# Binder substitutions against a CopG domain-containing protein

The target is the ribbon-helix-helix protein CopG domain-containing protein from Candidatus Kerfeldbacteria.

Target sequence: MRIYLHDNKTQGRLERLCKRAGLEVLTHEEVMTRDTMPEGVNFFLDQVDALILEVTNPTQEIYFVLAQAMLTNKPTLCLYAKNQTPQELISYVKRRPAPRPIKTFSYTGATLIRSLTDFLIRQDPDQLEYDDIPSIKYTVRLTPKVDRYLKWISQQKKMNKADFLRDLLTTMAVEDPDFKDLKAPNSDTSAGK

Starting binder: MSEEERRKIRRELYEEYLRESAKLFIKYLKEAAESDPEEAEKEYKKEQEELNKRYREKVKKYL

Predicted structure:
């Protein structure tokens, strides 16, 4: 599945999440830097299956792209930061009787992944590459000794604790010959790409 | 005219087109909120199509 991504706020986090989910990503920067502007914006809408727009502070470009998506009935996810609701835009989308192509989600750092996953499943429910989106929560009690190590190693590697734990387990799974031999073809989950 | 000059003019035309398109969409949002959304959408589609035609005619001169 190929998507158009417009993101001026998350500093590349949305792009990384989309690529980890196995999506082909066409970014706003790529569209604007190619000598394809003579065909206009409509040409890139034909090249993608869906749009993902970060709309917390909507620019003229966001309004233009959203207008084109509505005119072409292109599936669109509008994401905005919790407590920074773009009131005018959201009031319009909420007033339309369930416009099929446009979904809006208020996100936090913790909920962004779920919002993205929920949208993508609706577009392609059989997409196995969503397995690489960290969407499953386990809760485990750690000893104080293990917690001290996790704090220390996270600082040494300049990673948050969750990223370190995921990387560690991914490495163990990749190197475990019994896991690969017992599984059907799996999505590429390597963090070390 | 050089290809570099043509690209610059095309970029300027595209940026103007973006600004005008955004204004039309904001006008549509206001009209849909204050009156009949279906009628506002029909008027918006008509105005946007005319703008697209003008933009394509302008940019064609610099291809």
């Amino acid at each position: 599945m190929r998507i158009y991504l417009h993101d001026n706020k998350t500093q590349g986090r949305l792009e990384r999440l989309c690529k980890r989910a196995g999506l082909e990503v066409l970014t706003h920067e790529e569209v604007m830097t190619r000598d394809t502007m003579p065909e206009g914006v409509n040409f890139f809408l034909d090249q993608v299956d869906a749009l993902i727009l970060e709309v917390t502070n909507p620019t003229q470009e966001i309004y233009f792209v959203l207008a084109q998506a509505m005119l072409t009935n292109k599936p669109t996810l509008c994401l905005y930061a919790k407590n920074q609701t773009p009131q005018e835009l959201i009031s319009y989308v909420k007033r339309r009787p369930a416009p099929r192509p446009i979904k809006t989600f208020s996100y936090t750092g913790a909920t962004l992944i779920r919002s993205l996953t929920d949208f993508l499943i609706r577009q392609d429910p059989d997409q196995l590459e969503y397995d690489d989106i960290p969407s499953i929560k386990y809760t485990v009690r750690l000893t104080p000794k293990v917690d001290r190590y996790l704090k220390w190693i996270s600082q040494q590697k300049k990673m948050n604790k969750a990223d370190f734990l995921r990387d560690l387990l991914t490495t163990m799974a990749v190197e475990d010959p019994d896991f690969k031999d017992l599984k059907a073809p799996n999505s590429d989950t390597s963090a070390g790409k | 005219m050089s290809e570099e000059e043509r690209r610059k003019i095309r970029r300027e035309l595209y940026e103007e087109y973006l600004r005008e398109s955004a204004k039309l969409f904001i006008k549509y949002l206001k009209e849909a909120a204050e009156s009949d959304p279906e009628e506002a959408e029909k008027e918006y589609k008509k105005e946007q199509e005319e703008l697209n035609k003008r933009y394509r005619e302008k940019v064609k001169k610099y291809l």

All structures and binding effects here are model predictions, not experimental findings.

## Leucine 18 to tyrosine, phenylalanine 25 to leucine, tyrosine 28 to glutamate

This variant is predicted to bind worse than the starting binder, which remains the parent sequence. All three positions lie in the binder's first helix. Leu18 originally rests on target Glu61 and Phe64, Phe25 on target Tyr63, Leu66, Ala67 and Met70, and Tyr28 on target Met70 and Tyr92. Losing two aromatic rings could weaken that packing, but the variant has no reliable placement and no single substitution can be blamed.

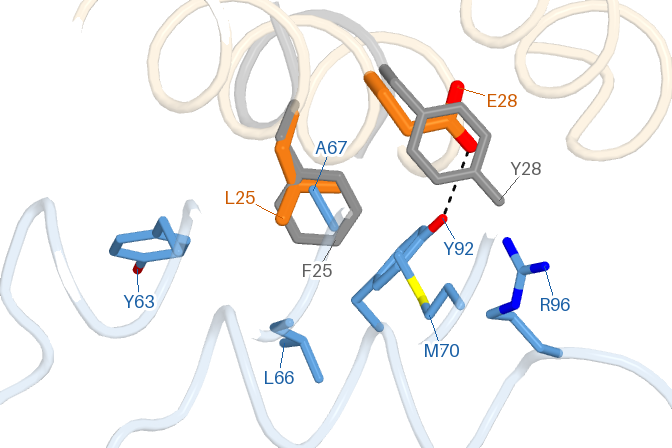
Phenylalanine 25 to leucine and tyrosine 28 to glutamate near target Tyr63, Met70 and Tyr92, with old side chains gray, new ones orange and target residues blue. Each close-up shows one of several predicted models, with close polar atoms joined by dashes; the text follows the consensus of the predictions, so the two can differ.

## Alanine 22 to glutamine, aspartate 36 to asparagine, alanine 40 to serine

Predicted affinity holds steady, so the parent sequence stays. Binder Ala22 touches target Gln60, while Gln22 adds a hydrogen bond to it and reaches target Tyr63. However, the binder shifts and loses contacts through Phe25, Tyr28 and Leu29, possibly cancelling the gain. Binder positions 36 and 40 make no lasting contact either way.

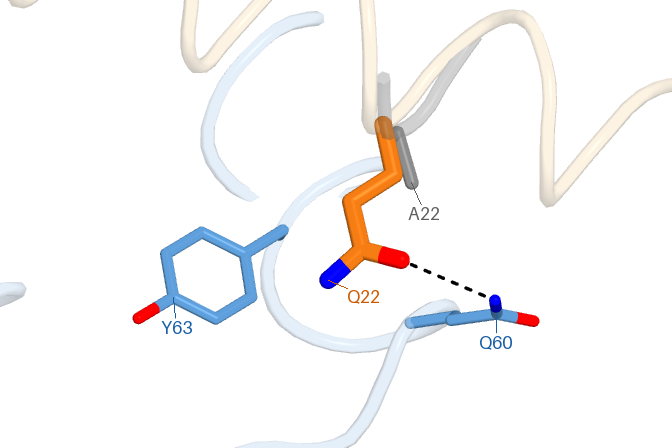
Alanine 22 to glutamine beside target Gln60 and Tyr63.

## Tyrosine 55 to glutamate

The predicted effect is neutral, and the substitution is dropped. In the binder's second helix, Tyr55 hydrogen-bonds to the backbone of target Met37. Glu55 lies against target Val41 instead, and binder Arg7 loses its packing on target Asp35. The original hydrogen bond appears dispensable.

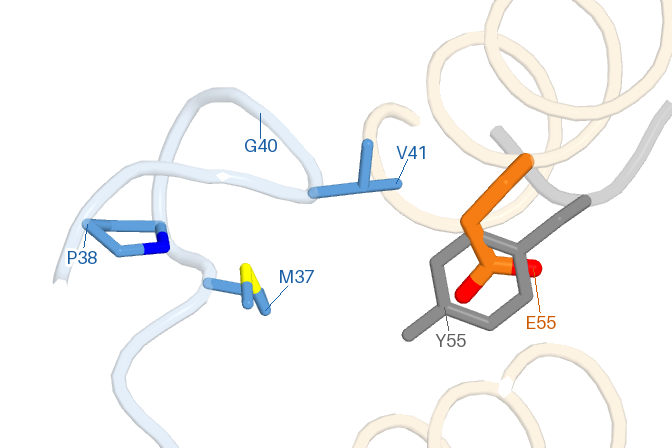
Tyrosine 55 to glutamate near target Met37 and Val41.

## Lysine 45 to tryptophan

This substitution is expected to hurt and is not kept. Binder Lys45, in the second helix, only grazes target Leu71, and with tryptophan the complex cannot be modelled confidently. A bulky, rigid ring may fit poorly where a flexible chain sat.

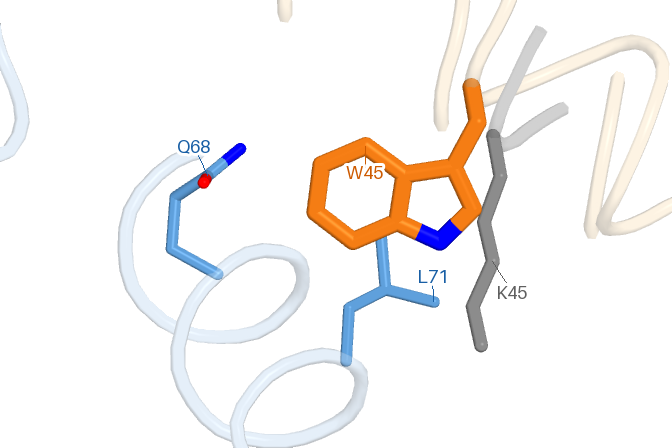
Lysine 45 to tryptophan near target Gln68 and Leu71.

## Alanine 33 to leucine

Predicted affinity increases, and this variant becomes the parent sequence. Ala33, in the loop between the binder's helices, makes a backbone hydrogen bond to target Arg95. Leu33 instead packs against target Tyr92, so the gain probably comes from a nonpolar side chain long enough to cover part of that ring.

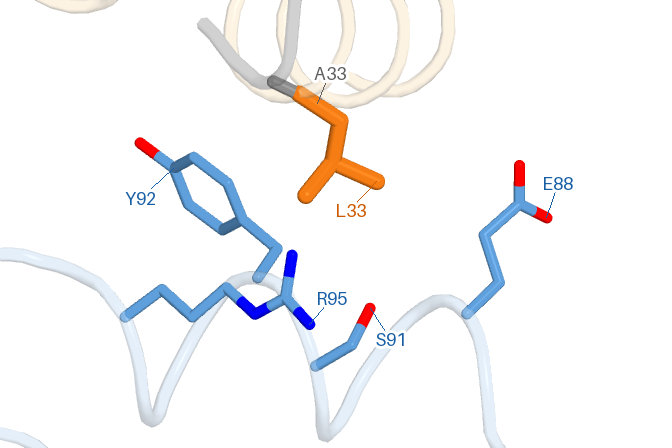
Alanine 33 to leucine near target Tyr92 and Arg95.

## Arginine 7 to asparagine

The predicted effect is negative, so arginine stays. Early in the binder's first helix, Arg7 forms a salt bridge with target Asp35 in this parent sequence. Asn7 is shorter and uncharged and makes no stable contact, which likely explains the loss.

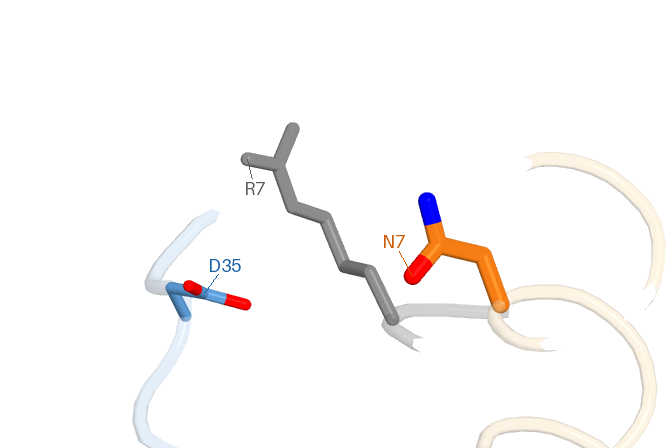
Arginine 7 to asparagine near target Asp35.

## Tyrosine 14 to glutamate, leucine 33 to phenylalanine, glutamate 41 to aspartate

The variant is predicted to bind far worse and is discarded. In the parent sequence, Tyr14 lies against target Met37 and Phe64, Leu33 meets target Tyr92, and Glu41 has no steady partner. No dependable binding arrangement emerges afterward. Putting a charge against the nonpolar Met37 and Phe64 is a plausible cause, though the other substitutions could contribute.

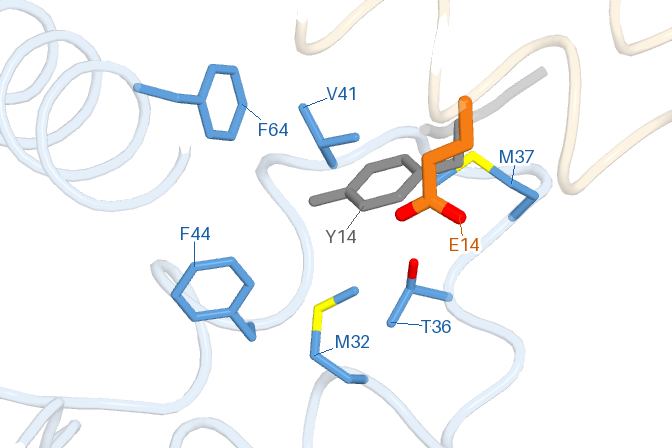
Tyrosine 14 to glutamate near target Met37 and Phe64.

## Leucine 29 to methionine

Predicted affinity increases sharply, making this the new parent sequence. Near the end of the binder's first helix, Leu29 touches only target Tyr92 at this stage. Met29 reaches target Tyr63, Glu88 and Leu89 as well. Binder Phe25 also gains target Tyr92, and binder Lys30 and Leu33 gain target Glu88. The longer, unbranched chain seems to fill the space between the target's tyrosines and let its neighbors settle closer.

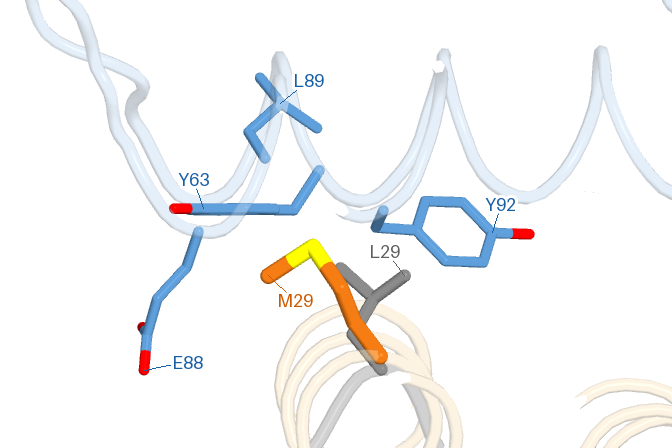
Leucine 29 to methionine among target Tyr63, Glu88, Leu89 and Tyr92.

## Leucine 63 to methionine

Predicted binding is essentially unchanged, and the parent sequence stands. Either side chain at the binder's last position merely brushes target Pro38, leaving little to gain or lose.

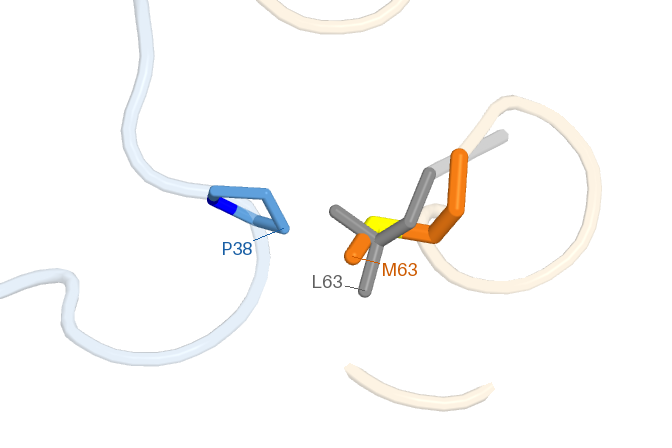
Leucine 63 to methionine near target Pro38.

## Tyrosine 14 to phenylalanine, serine 21 to glycine, lysine 45 to asparagine

Together these are expected to hurt, and none is kept. Binder Phe14 retains target Met32 and Met37 but trades target Phe64 for Val41. Binder Ser21 packs on that same Phe64, which Gly21 hardly reaches, while Asn45 preserves the contact with target Leu71. Elsewhere, binder Leu18 and Tyr55 gain contacts, but Tyr44 loses target Met70. Poorer coverage of Phe64, or glycine's tendency to loosen helices, could be responsible.

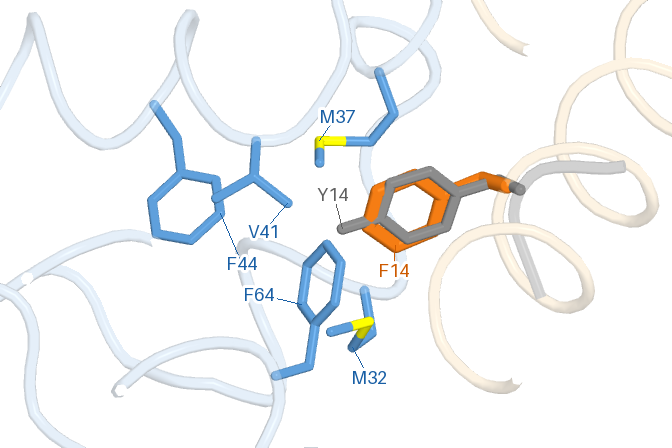
Tyrosine 14 to phenylalanine near target Met32, Met37, Val41 and Phe64.

## Alanine 22 to methionine

The predicted effect is strongly negative, so alanine stays. Binder Ala22 sits against target Gln60, and the methionine variant finds no convincing position on the target. Crowding is possible, but size alone is an incomplete explanation, since glutamine was tolerated in an earlier variant. Glutamine could hydrogen-bond to Gln60, which methionine does poorly.

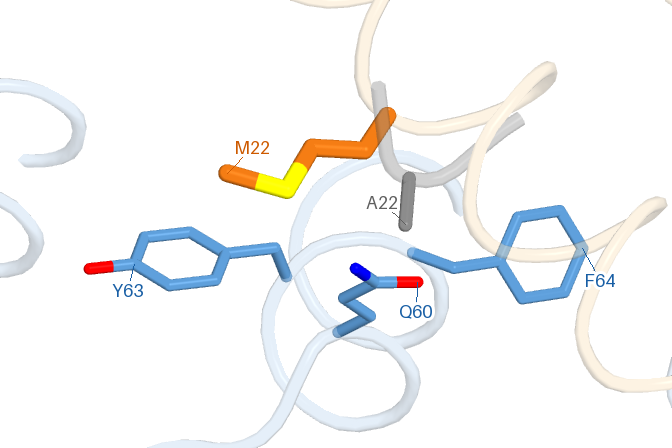
Alanine 22 to methionine near target Gln60, Tyr63 and Phe64.

## Phenylalanine 25 to methionine

Predicted affinity decreases steeply, and the variant is set aside. Binder Phe25 contacts target Tyr63, Leu66, Ala67, Met70 and Tyr92, and Met25 keeps all but Leu66. Binder Lys30 also loses target Glu88, and binder Tyr44 loses target Met70. A broad, rigid ring apparently fills this hydrophobic site better than a flexible chain.

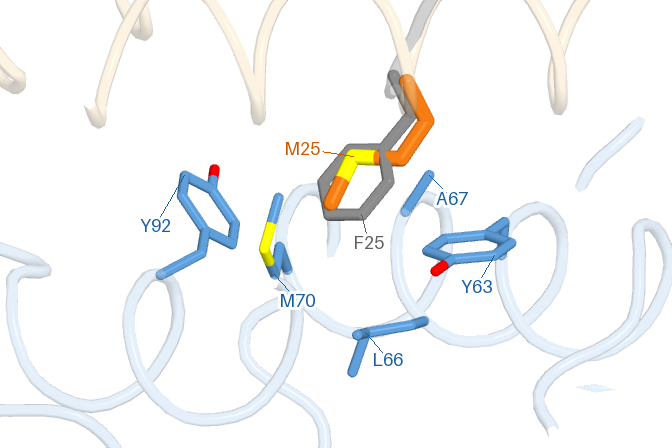
Phenylalanine 25 to methionine among target Tyr63, Leu66, Ala67, Met70 and Tyr92.

## Leucine 33 to isoleucine

This is expected neither to help nor to hurt, so leucine remains. Both binder residues meet target Glu88, Ser91 and Tyr92 and make a backbone hydrogen bond to target Arg95. Isoleucine adds packing on Arg95, but either branched shape seems to serve.

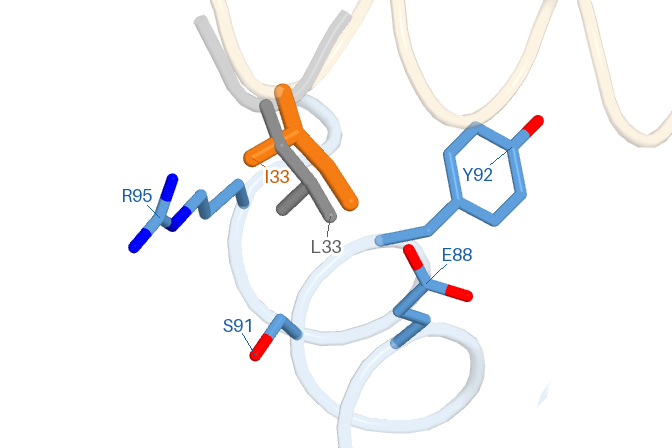
Leucine 33 to isoleucine near target Glu88, Ser91, Tyr92 and Arg95.

## Arginine 19 to lysine

The variant is predicted to bind about as well and is not adopted. Both long, positive side chains lean from the binder's first helix onto target Gln60. Binder Lys30 loses target Glu88 at no evident cost.

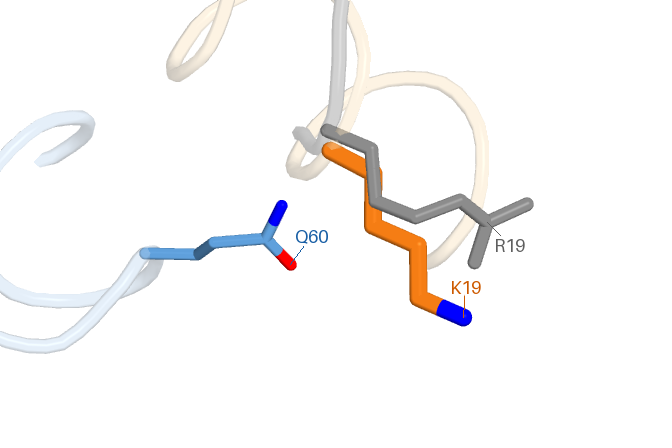
Arginine 19 to lysine beside target Gln60.

## Tyrosine 28 to aspartate, tyrosine 44 to phenylalanine, leucine 63 to methionine

The predicted effect is positive, and all three enter the parent sequence. Binder Asp28 gives up tyrosine's packing on target Met70 and Tyr92 and its hydrogen bond to Tyr92, which it now scarcely touches. In the binder's second helix, Phe44 keeps target Met70 and swaps Leu71 for Ala67, a nonpolar setting that may suit a ring without a hydroxyl. Binder Met63 just skims target Glu39.

Elsewhere, binder Tyr17 and Ser21 gain hydrogen bonds to target Gln68 and Phe25 reaches target Leu89, while Leu33 loses target Glu88 and Ser91. Met63 made no difference alone, so repacking around positions 28 and 44 is the likelier cause, though their roles cannot be separated.

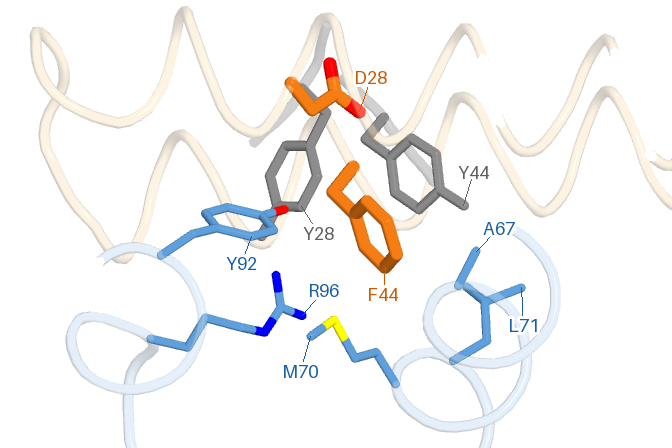
Tyrosine 44 to phenylalanine and tyrosine 28 to aspartate near target Ala67, Met70, Leu71 and Tyr92.

## Isoleucine 26 to leucine

Predicted affinity stays level, and isoleucine is retained. Either isomer packs from the binder's first helix onto target Tyr63. Nearby changes may balance out: binder Asp28 gains a hydrogen bond to target Tyr92, for example, while Met29 loses target Tyr63.

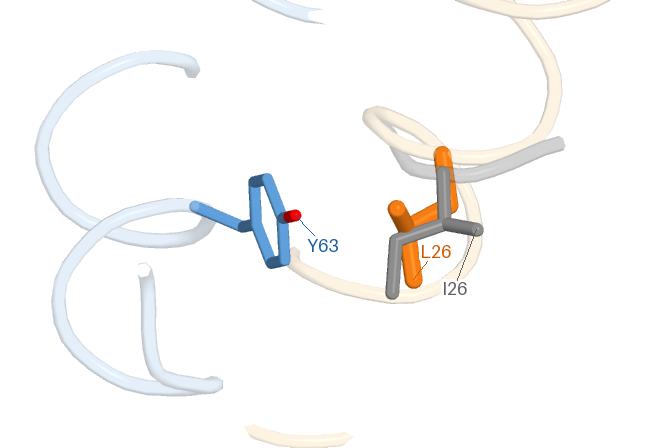
Isoleucine 26 to leucine beside target Tyr63.

## Arginine 56 to lysine

No real change in binding is predicted, so the parent sequence stays. Late in the binder's second helix, Arg56 grazes target Val41 and Lys56 grazes target Asn42. A swap that preserves charge at the interface's edge probably matters little.

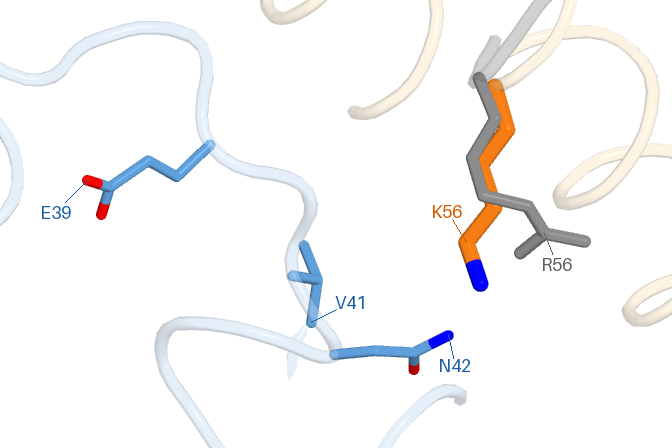
Arginine 56 to lysine near target Val41 and Asn42.

## Tyrosine 14 to phenylalanine

On its own, this substitution has a neutral predicted effect and is not carried forward. Binder Phe14 keeps tyrosine's contacts with target Met32, Met37 and Phe64, so the hydroxyl appears unnecessary. That points to Gly21 or Asn45 in the earlier combination's loss, although the parent sequence has since changed.

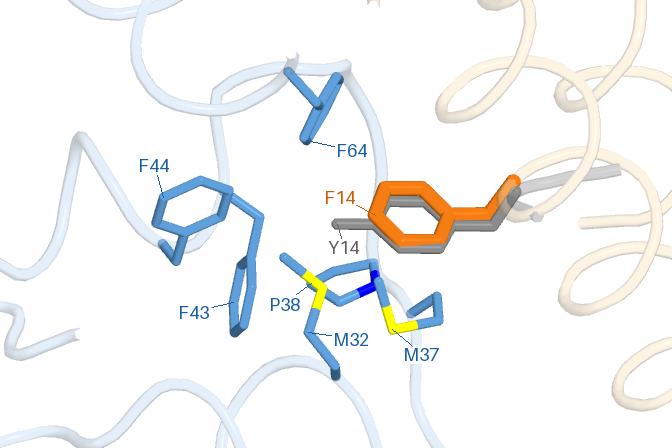
Tyrosine 14 to phenylalanine among target Met32, Met37 and Phe64.

## The final design and what the target wants

The best design carries Asp28, Met29, Leu33, Phe44 and Met63. It is predicted to bind far better than the starting binder, with a confidently modelled interface.

Final binder: MSEEERRKIRRELYEEYLRESAKLFIKDMKEALESDPEEAEKEFKKEQEELNKRYREKVKKYM

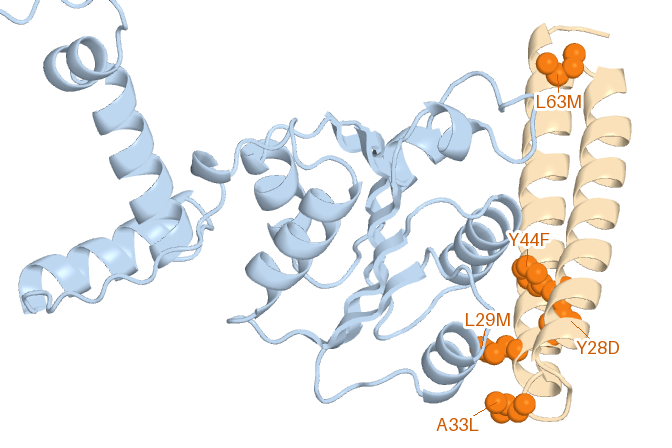
The final complex, with the target pale blue, the binder pale orange and side chains that differ from the start as orange spheres.

The predictions favor close hydrophobic packing over target Tyr63, Leu66, Ala67, Met70, Leu89 and Tyr92. On the binder, that means phenylalanine at 25, methionine at 29 and leucine or isoleucine at 33, with Phe44 alongside, though Phe44 was only tested in combination.

They also favor an aromatic ring at binder position 14 against target Met32, Met37 and Phe64, and keeping Tyr17 and Ser21, which pack on Phe64 and hydrogen-bond to target Gln68. Arginine is preferred to asparagine at 7, although its salt bridge is not among the final contacts. Binder positions 19, 26, 56 and 63 accept conservative swaps.

The predictions argue against methionine at binder position 22 or 25 and tryptophan at 45. Glutamate at 14 and glycine at 21 are also suspect, but that evidence comes only from combined substitutions.